# A nanobody against a RidA family protein

A lone arginine stands out among the aromatic rings, methionines and glutamates at this site on the target, a RidA family protein from Alphaproteobacteria. The binder is a nanobody of 115 residues.

Target sequence: MPETRAPENGKAEHRKHRTGSPFEQAAAYSRAVRKGQFVYVSGTTGYDYAAMEMPADVADQARNCLTTIAASLAALDASMSDIVQARYYVTKPEYFETVAPVLAEYLGGIDPAATMIVCDLIRPEMLIEIEVTAQLDQEKA

Starting nanobody: EVQLVESGGGLVQAGESLRLSCAASGSISDFSIAGWYRQPPGKQREGVAAIYFFGITDYAESVKGRFAISKANAKNTVYLQMNSLRPEDTAVYYCKVLLGTTSYWGQGTQVTVSS

Co-folded model of the target and the binder:
């Protein structure tokens, strides 16, 4: 039985990943989007939505962020080693020293171009939010 | 400190409806997550429904389409409308909220669905 083929001539790959996070539905966005060799992962906070928990410690929030980011990349056939840029949004300057060991654990050796900014986040319990962009090798995409 | 008081449980027959209420001592607009868990007899507690701070809702697959979670900020109350009840919905239902980094639980209300 013949299958209907998608008209993919000349089009770059475009896939979206959603986790069911309330932010995705409320703000009409995806957890991650892949277009061509690039994967854009939305800003990710430290909530554990399944457990209905938010860790009090910023290091534990950072670990949740990076775990969610790793899963989001994997859903679009990418990995943490493909990350080329990271942006960290923390609510206090002293949080850098607290989260740095977590960042080294997950991103050491990958060493993306990075920015850290001190700013408010949209809820007071959010102490860190992490945004990453990944780029896959073309032949492996 | 947030206190949660559930009400609306009881004994009903299969196919009937119940509405559970969870009255909070604090403003429910401050909760990042509010929801319901249940513990069936002899089983582990399981998530049923959640409402998030933008009003988006989420449901366990076993209750999707039959249950609806909502909130009334003016009454500081979270609701669970349970329609088309089944004997397997029999459980103690617990309200849970997340305020900041602290979770609070209610004491639970019994729902019993007879065939």
């Amino acid at each position: 039985m013949p299958e209907t083929r998608a008209p993919e001539n000349g089009k770059a790959e475009h896939r979206k990943h959603r986790t069911g996070s309330p932010f995705e539905q409320a703000a009409a966005y995806s957890r991650a989007v892949r277009k061509g060799q690039f994967v854009y992962v939305s800003g990710t906070t430290g909530y554990d939505y399944a457990a209905m928990e938010m860790p009090a410690d910023v290091a534990d929030q950072a670990r949740n962020c990076l775990t969610t980011i790793a899963a989001s990349l994997a859903a679009l056939d990418a990995s943490m080693s493909d990350i080329v840029q990271a942006r960290y949004y923390v609510t206090k300057p002293e949080y850098f020293e607290t989260v740095a060991p977590v960042l080294a654990e997950y991103l050491g050796g990958i060493d993306p171009a990075a920015t850290m900014i001190v700013c408010d986040l949209i809820r007071p319990e959010m102490l860190i939010e992490i945004e990453v962009t990944a780029q896959l090798d073309q032949e492996k995409a | 400190e947030v206190q949660l008081v559930e009400s609306g449980g009881g004994l009903v027959q299969a196919g009937e409806s119940l509405r559970l209420s969870c009255a909070a001592s604090g403003s429910i607009s401050d909760f990042s997550i509010a929801g319901w868990y249940r513990q069936p007899p002899g089983k582990q507690r399981e998530g049923v429904a959640a409402i998030y701070f933008f009003g988006i809702t989420d449901y366990a697959e076993s209750v999707k389409g039959r249950f609806a979670i909502s909130k009334a900020n003016a009454k500081n109350t979270v609701y669970l409308q349970m329609n088309s009840l089944r004997p397997e919905d029999t459980a103690v239902y617990y309200c849970k909220v997340l305020l900041g980094t602290t979770s609070y639980w209610g004491q639970g209300t019994q729902v019993t669905v007879s065939s």

Every structure and binding outcome here is a prediction, with no experimental measurement behind it. Numbering is sequential along each chain and follows no antibody scheme. Each trial mutates the best design so far, called the parent, and is compared with it.

## CDR1 and CDR2 around the target's arginine and helix

Q: Trial 1. Comment on whether S32G in CDR1 favours or disfavours predicted binding.

A: It favours predicted binding. Binder S32 lies against target Y47 and R123 and hydrogen-bonds to target E125, whereas glycine only grazes R123. Nearby, binder D30 trades its backbone hydrogen bond to that arginine for a salt bridge. Removing the side chain may let the loop settle so that the charges pair. S32G is carried forward.

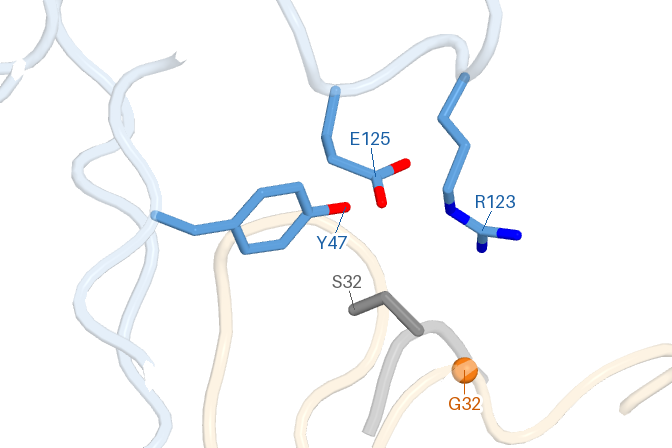
S32G beside target Y47, R123 and E125, with the old side chain in gray, the new residue in orange and the target's residues in blue. The close-ups each come from a single predicted structure, whose polar contacts are dashed; only those that persist from model to model count as bonds in the text.

Q: Trial 2. If F53S and I56Q in CDR2 were adopted, would they be worth keeping?

A: No, predicted binding declines steeply. In the parent, F53 rests against target F23, Y47 and R123, and I56 covers target P22, Q25 and A26. The variant has no reliable placement. Making two hydrophobic contacts polar is a likely cause, though their shares cannot be separated.

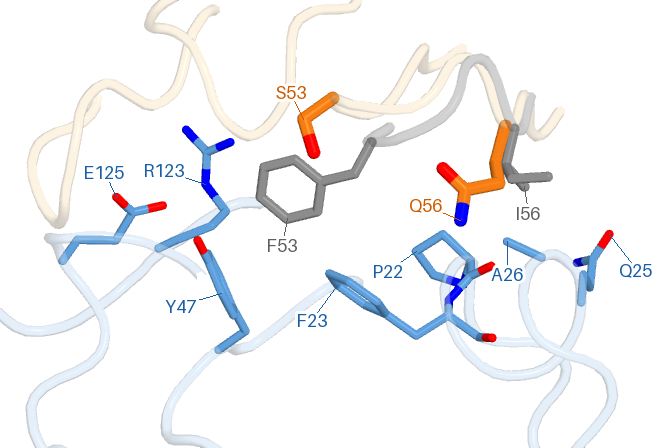
F53S and I56Q laid onto the parent's pose, near target P22, F23, A26, Y47 and R123.

Q: Trial 3. What does F54Y in CDR2 do to binding?

A: Nothing notable; modelled binding holds steady. Binder F54 contacts target F23 and A26, while tyrosine only brushes F23. That contact appears to matter little, and the parent stays.

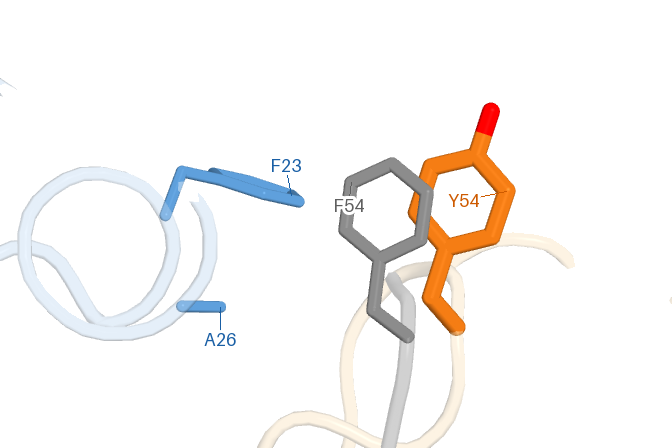
F54Y beside target F23 and A26.

Q: Trial 4. Does the variant with D30E, I56Y and G100A, one in each CDR, bind more tightly than the parent?

A: No, it is predicted to bind far less tightly. The parent's D30 pairs with target R123, its I56 meets target P22, Q25 and A26, and its G100 skims target M54 and E125. The variant's contacts are too uncertain to read. Tyrosine may be too bulky against the helix, but either other mutation could be responsible.

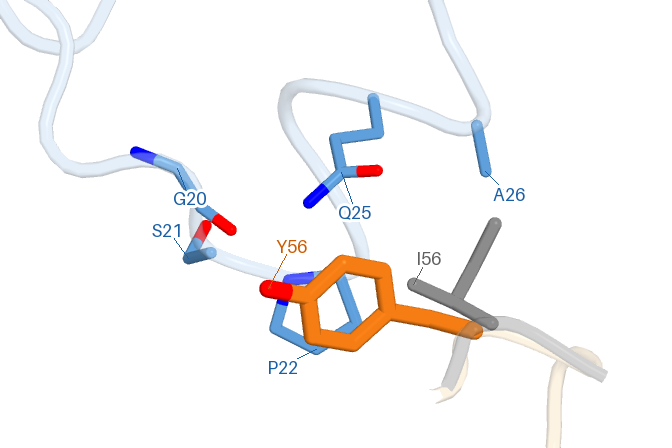
I56Y laid onto the parent's pose, near target P22, Q25 and A26.

Q: Trial 5. Say whether F31A in CDR1, with F53Y and D58N in CDR2, hurts or helps binding.

A: The set helps predicted binding. Binder Y53 keeps the ring's contacts with target F23, Y47 and R123, adds M126 and hydrogen-bonds to Y49. From positions that had no steady contact, binder N58 reaches target P22 and binder A31 grazes target R123.

Binder D30 returns from a salt bridge to a backbone hydrogen bond with that arginine, and framework Y37 bonds to the backbone of target A50. The broader contact may explain the gain, but no single mutation can claim it. All three are kept.

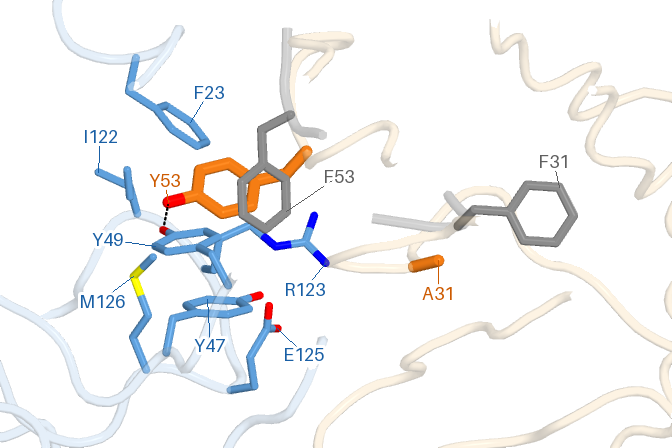
F53Y and F31A among target F23, Y47, Y49, R123 and M126.

## Along the target's methionine-bearing loop

Q: Trial 6. Does G35W in CDR1, with T101D in CDR3, hurt binding?

A: Yes, it hurts computed binding badly. The parent's G35 lightly touches target M52, and its T101 sits against target M54, P55 and A56. No dependable pose emerges for the variant. Tryptophan may find no room, or aspartate may pay for bringing a charge to a nonpolar patch.

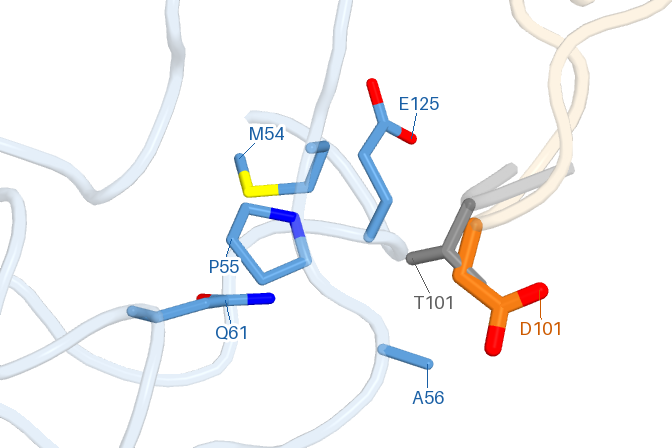
T101D laid onto the parent's pose, near target M54, P55, A56 and E125.

Q: Trial 7. Comment on whether I33M in CDR1 favours or disfavours binding.

A: It favours binding in the prediction. Isoleucine contacts target Y47, Y49 and M52, and methionine keeps Y47 and M52. The backbone of binder G32 now hydrogen-bonds to target Y47, binder Y37 moves its bond to the backbone of target M52, and binder A50 meets that same methionine.

Binder Y53 loses its bond to target Y49, and binder F54 its contact with target I122. The flexible, unbranched side chain may allow a fit around target M52 that outweighs these losses. I33M is kept.

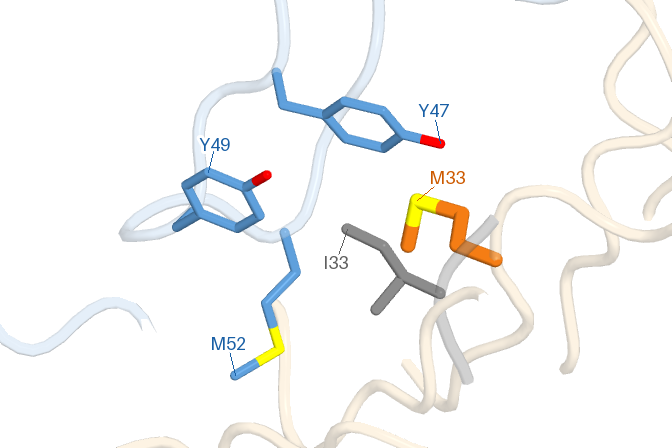
I33M beside target Y47, Y49 and M52.

## CDR2 and the target's aromatic patch

Q: Trial 8. If A31I in CDR1 and Y52L in CDR2 were adopted, would they be worth keeping?

A: No, expected binding falls sharply. Binder Y52 spans target F23, Y47 and Y49, but leucine reaches only Y49. Binder position 31 still just grazes target R123. The pose shifts, bringing binder Y37 and A50 onto target F23 and breaking the hydrogen bonds to target Y47 and M52. The ring may hold the binder in register, though A31I could contribute.

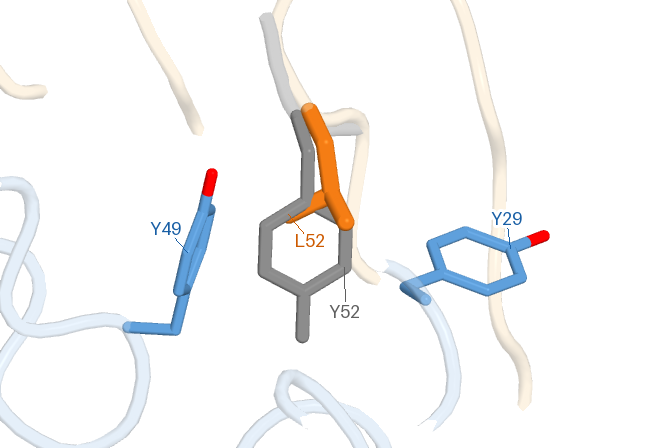
Y52L near target Y29 and Y49, with the parent laid onto the variant's pose.

Q: Trial 9. What does D30N in CDR1, with Y52I and Y59E in CDR2, do to binding?

A: It weakens predicted binding. Binder N30 keeps the backbone bond to target R123, and binder position 59 still skims target M52. Isoleucine, however, retains only target Y47 of the tyrosine's partners. Binder G32 and M33 lose their hold on target Y47, and M33 also leaves target M52, while binder Y53 and F54 gain target T45 and I122 respectively. The missing ring is again a suspect, without being isolated.

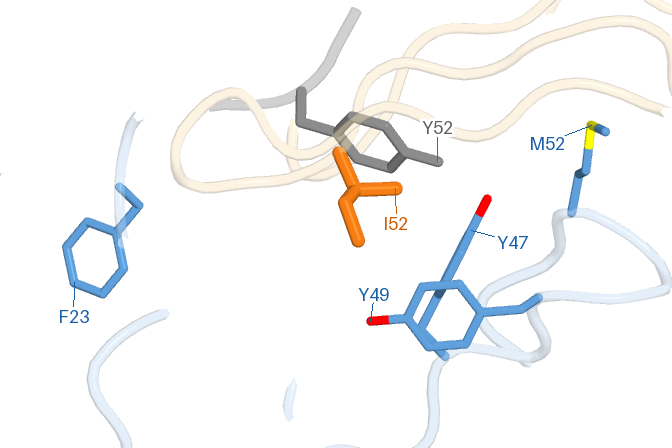
Y52I beside target F23, Y47, Y49 and M52.

Q: Trial 10. Does the Y53R variant bind more tightly than the parent?

A: No, far less tightly, as modelled. Tyrosine nestles among target F23, Y47, R123 and M126. Arginine keeps only R123, placing like charges together. Binder D30 gains a salt bridge there, but binder Y52 loses target F23 and binder T101 loses target L127. Repulsion and lost aromatic packing probably both count.

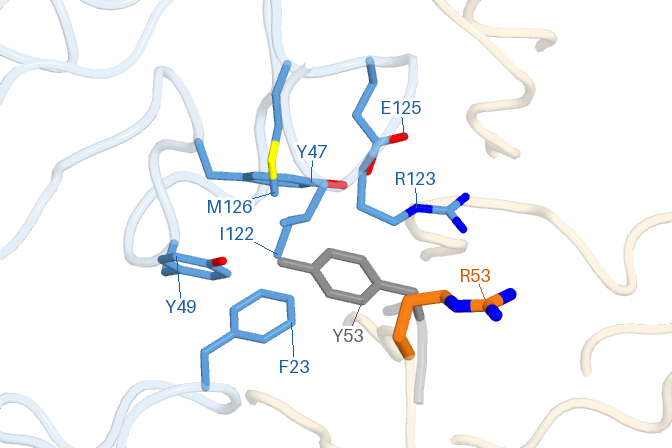
Y53R among target F23, Y47, R123 and M126.

Q: Trial 11. Say whether G55D with I56L, both in CDR2, hurts or helps binding.

A: The pair helps computed binding. Binder position 55 has no steady contact before or after, and leucine covers target P22, F23 and A26 just as isoleucine does. The contacts do not explain the gain or show which mutation supplies it. Both are kept.

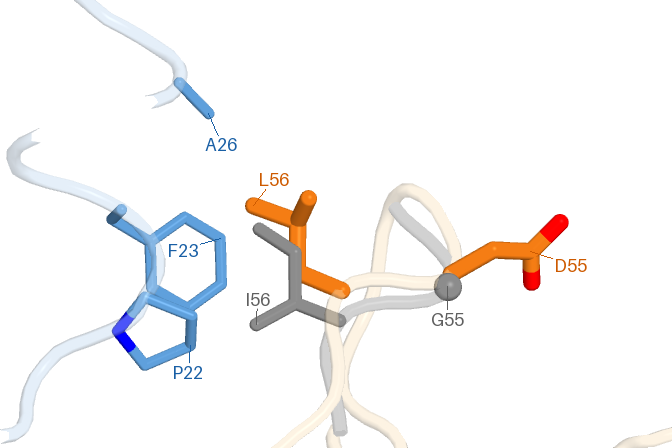
I56L and G55D near target P22, F23 and A26.

## Across the interface, from CDR3 to CDR2

Q: Trial 12. Do L98N and T101I in CDR3 hurt binding?

A: Yes, they hurt predicted binding. Binder L98 leans on target M54 and E125, while asparagine scarcely reaches M54. Binder I101 keeps threonine's partners, target A56, E125 and L127. The lost leucine contact is the more visible explanation, although the bulkier isoleucine may also cost something.

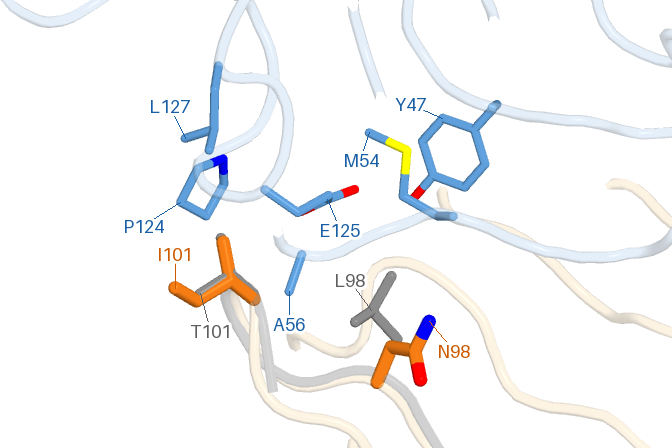
L98N and T101I near target M54, A56, E125 and L127.

Q: Trial 13. Comment on whether G32S, Y52V and Y53F together favour or disfavour binding.

A: They strongly disfavour modelled binding. In the parent, G32 bonds through its backbone to target Y47, Y52 touches target P22, F23, Y47 and Y49, and Y53 lies among target F23, Y47, I122, R123 and M126. The variant cannot be placed reliably. Another loss accompanies removal of the ring at binder position 52, but undoing the helpful S32G may matter too.

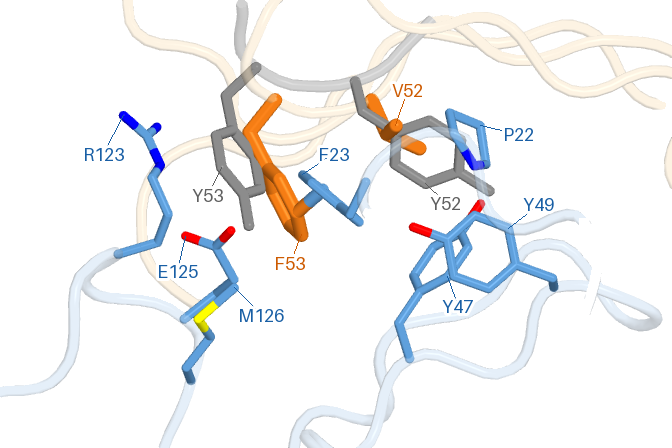
Y52V and Y53F near target P22, F23, Y47, Y49 and R123.

Q: Trial 14. If Y59K in CDR2 and T101S in CDR3 were adopted, would they be worth keeping?

A: Not especially; predicted binding barely changes. Either residue at binder position 59 only brushes target M52. Binder T101 rests on target A56, E125 and L127, whereas serine lightly touches A56, P124 and E125. Close packing here seems dispensable, and the parent stays.

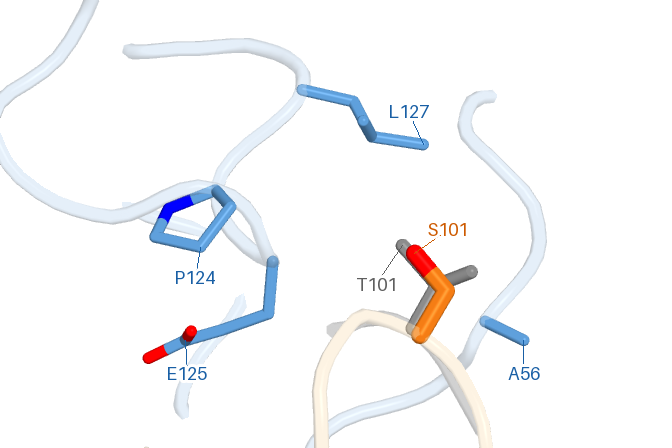
T101S beside target A56, P124, E125 and L127.

Q: Trial 15. What does Y53F alone do to binding?

A: Computed binding holds steady. Both rings contact target F23, Y47, I122, R123 and M126, so the hydroxyl appears to add little in this parent. This also points to G32S, Y52V or the combination as the trouble in trial 13. The parent keeps Y53.

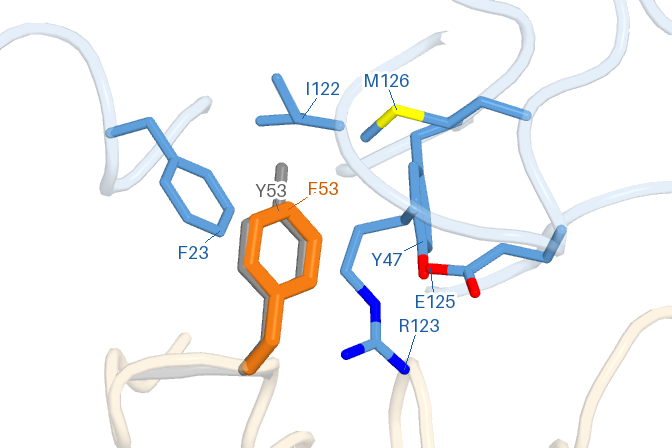
Y53F among target F23, Y47, I122, R123 and M126.

Q: Trial 16. Does Y53R, made in the current parent, give tighter binding?

A: No, predicted binding is again far weaker. Of the ring's partners only target R123 remains, now next to a like charge, and binder T101 loses target E125 and L127. The repeat suggests that this pocket suits a neutral ring much better than a positive side chain.

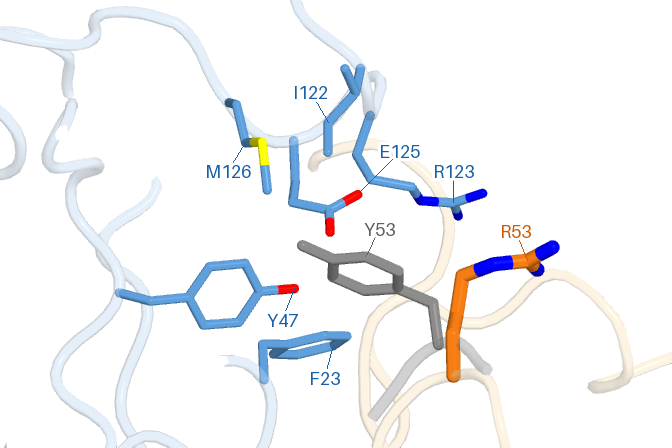
Y53R beside target F23, Y47, I122, R123 and M126.

Q: Trial 17. Say whether A50P with Y53F, both in CDR2, hurts or helps binding.

A: The pair hurts expected binding. Proline still meets target M52, and phenylalanine keeps tyrosine's partners. Binder M33 loses target Y47, and binder N58 swaps its bond to the backbone of target Y49 for contact with target P22. Binder K96 gains a bond to the backbone of target M52, and binder L98 reaches target Y47. Since Y53F alone is neutral, proline is the likelier cause, perhaps by straining the backbone.

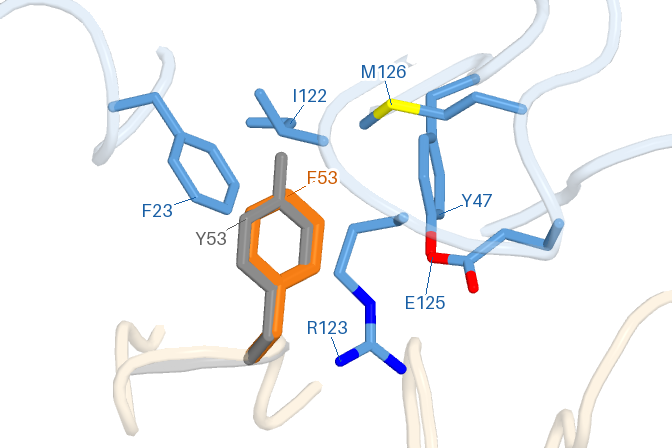
Y53F near target F23, Y47, I122, R123 and M126.

Q: Trial 18. Does L56A in CDR2 hurt binding?

A: Yes, it hurts modelled binding. Leucine covers target P22, F23 and A26, but alanine reaches only P22. A methyl group is probably too short to cover this hydrophobic face of the helix, and the parent keeps L56.

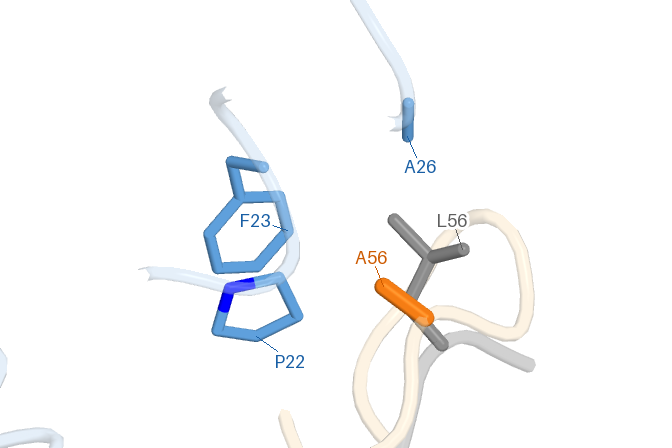
L56A beside target P22, F23 and A26.

## The whole interface

The best design comes from trial 11 and carries F31A, S32G, I33M, F53Y, G55D, I56L and D58N. It is predicted to bind far better than the starting nanobody, and its interface is modelled with confidence.

Final nanobody: EVQLVESGGGLVQAGESLRLSCAASGSISDAGMAGWYRQPPGKQREGVAAIYYFDLTNYAESVKGRFAISKANAKNTVYLQMNSLRPEDTAVYYCKVLLGTTSYWGQGTQVTVSS

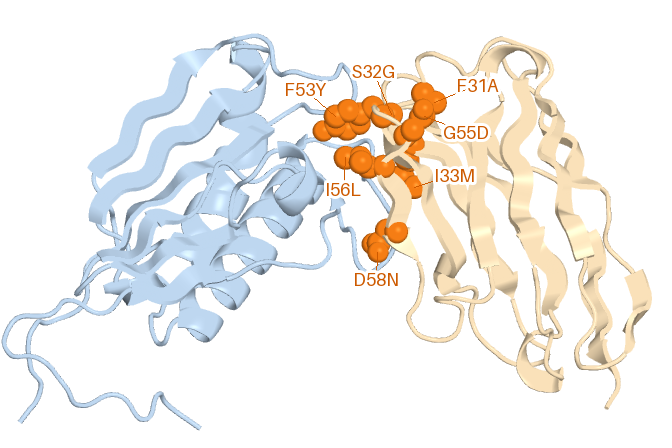
The final complex, with the target in pale blue, the binder in pale orange and the side chains that differ from the start as orange spheres.

The predictions favour two neighbouring rings in the binder's CDR2. Position 53 takes tyrosine or phenylalanine against target F23, Y47, I122, R123 and M126. Binder Y52 bridges the target's helix and its Y47 and Y49, although every replacement there comes with other mutations. Binder position 56 does best with a medium-sized aliphatic side chain such as leucine.

In CDR1, the predictions favour glycine at 32, whose backbone bonds to target Y47, and methionine at 33, which joins binder Y37 and A50 around target M52. In CDR3, leucine at 98 appears worth retaining against target M54. Binder positions 54, 59 and 101 tolerate at least tyrosine, lysine and serine respectively.

The clearest things to avoid in the binder are arginine at 53, beside target R123, and alanine at 56. On the less direct evidence of combined mutations, the predictions also disfavour aliphatic replacements for binder Y52, proline at 50, and polar substitutes for the hydrophobic side chains at 53, 56 and 98.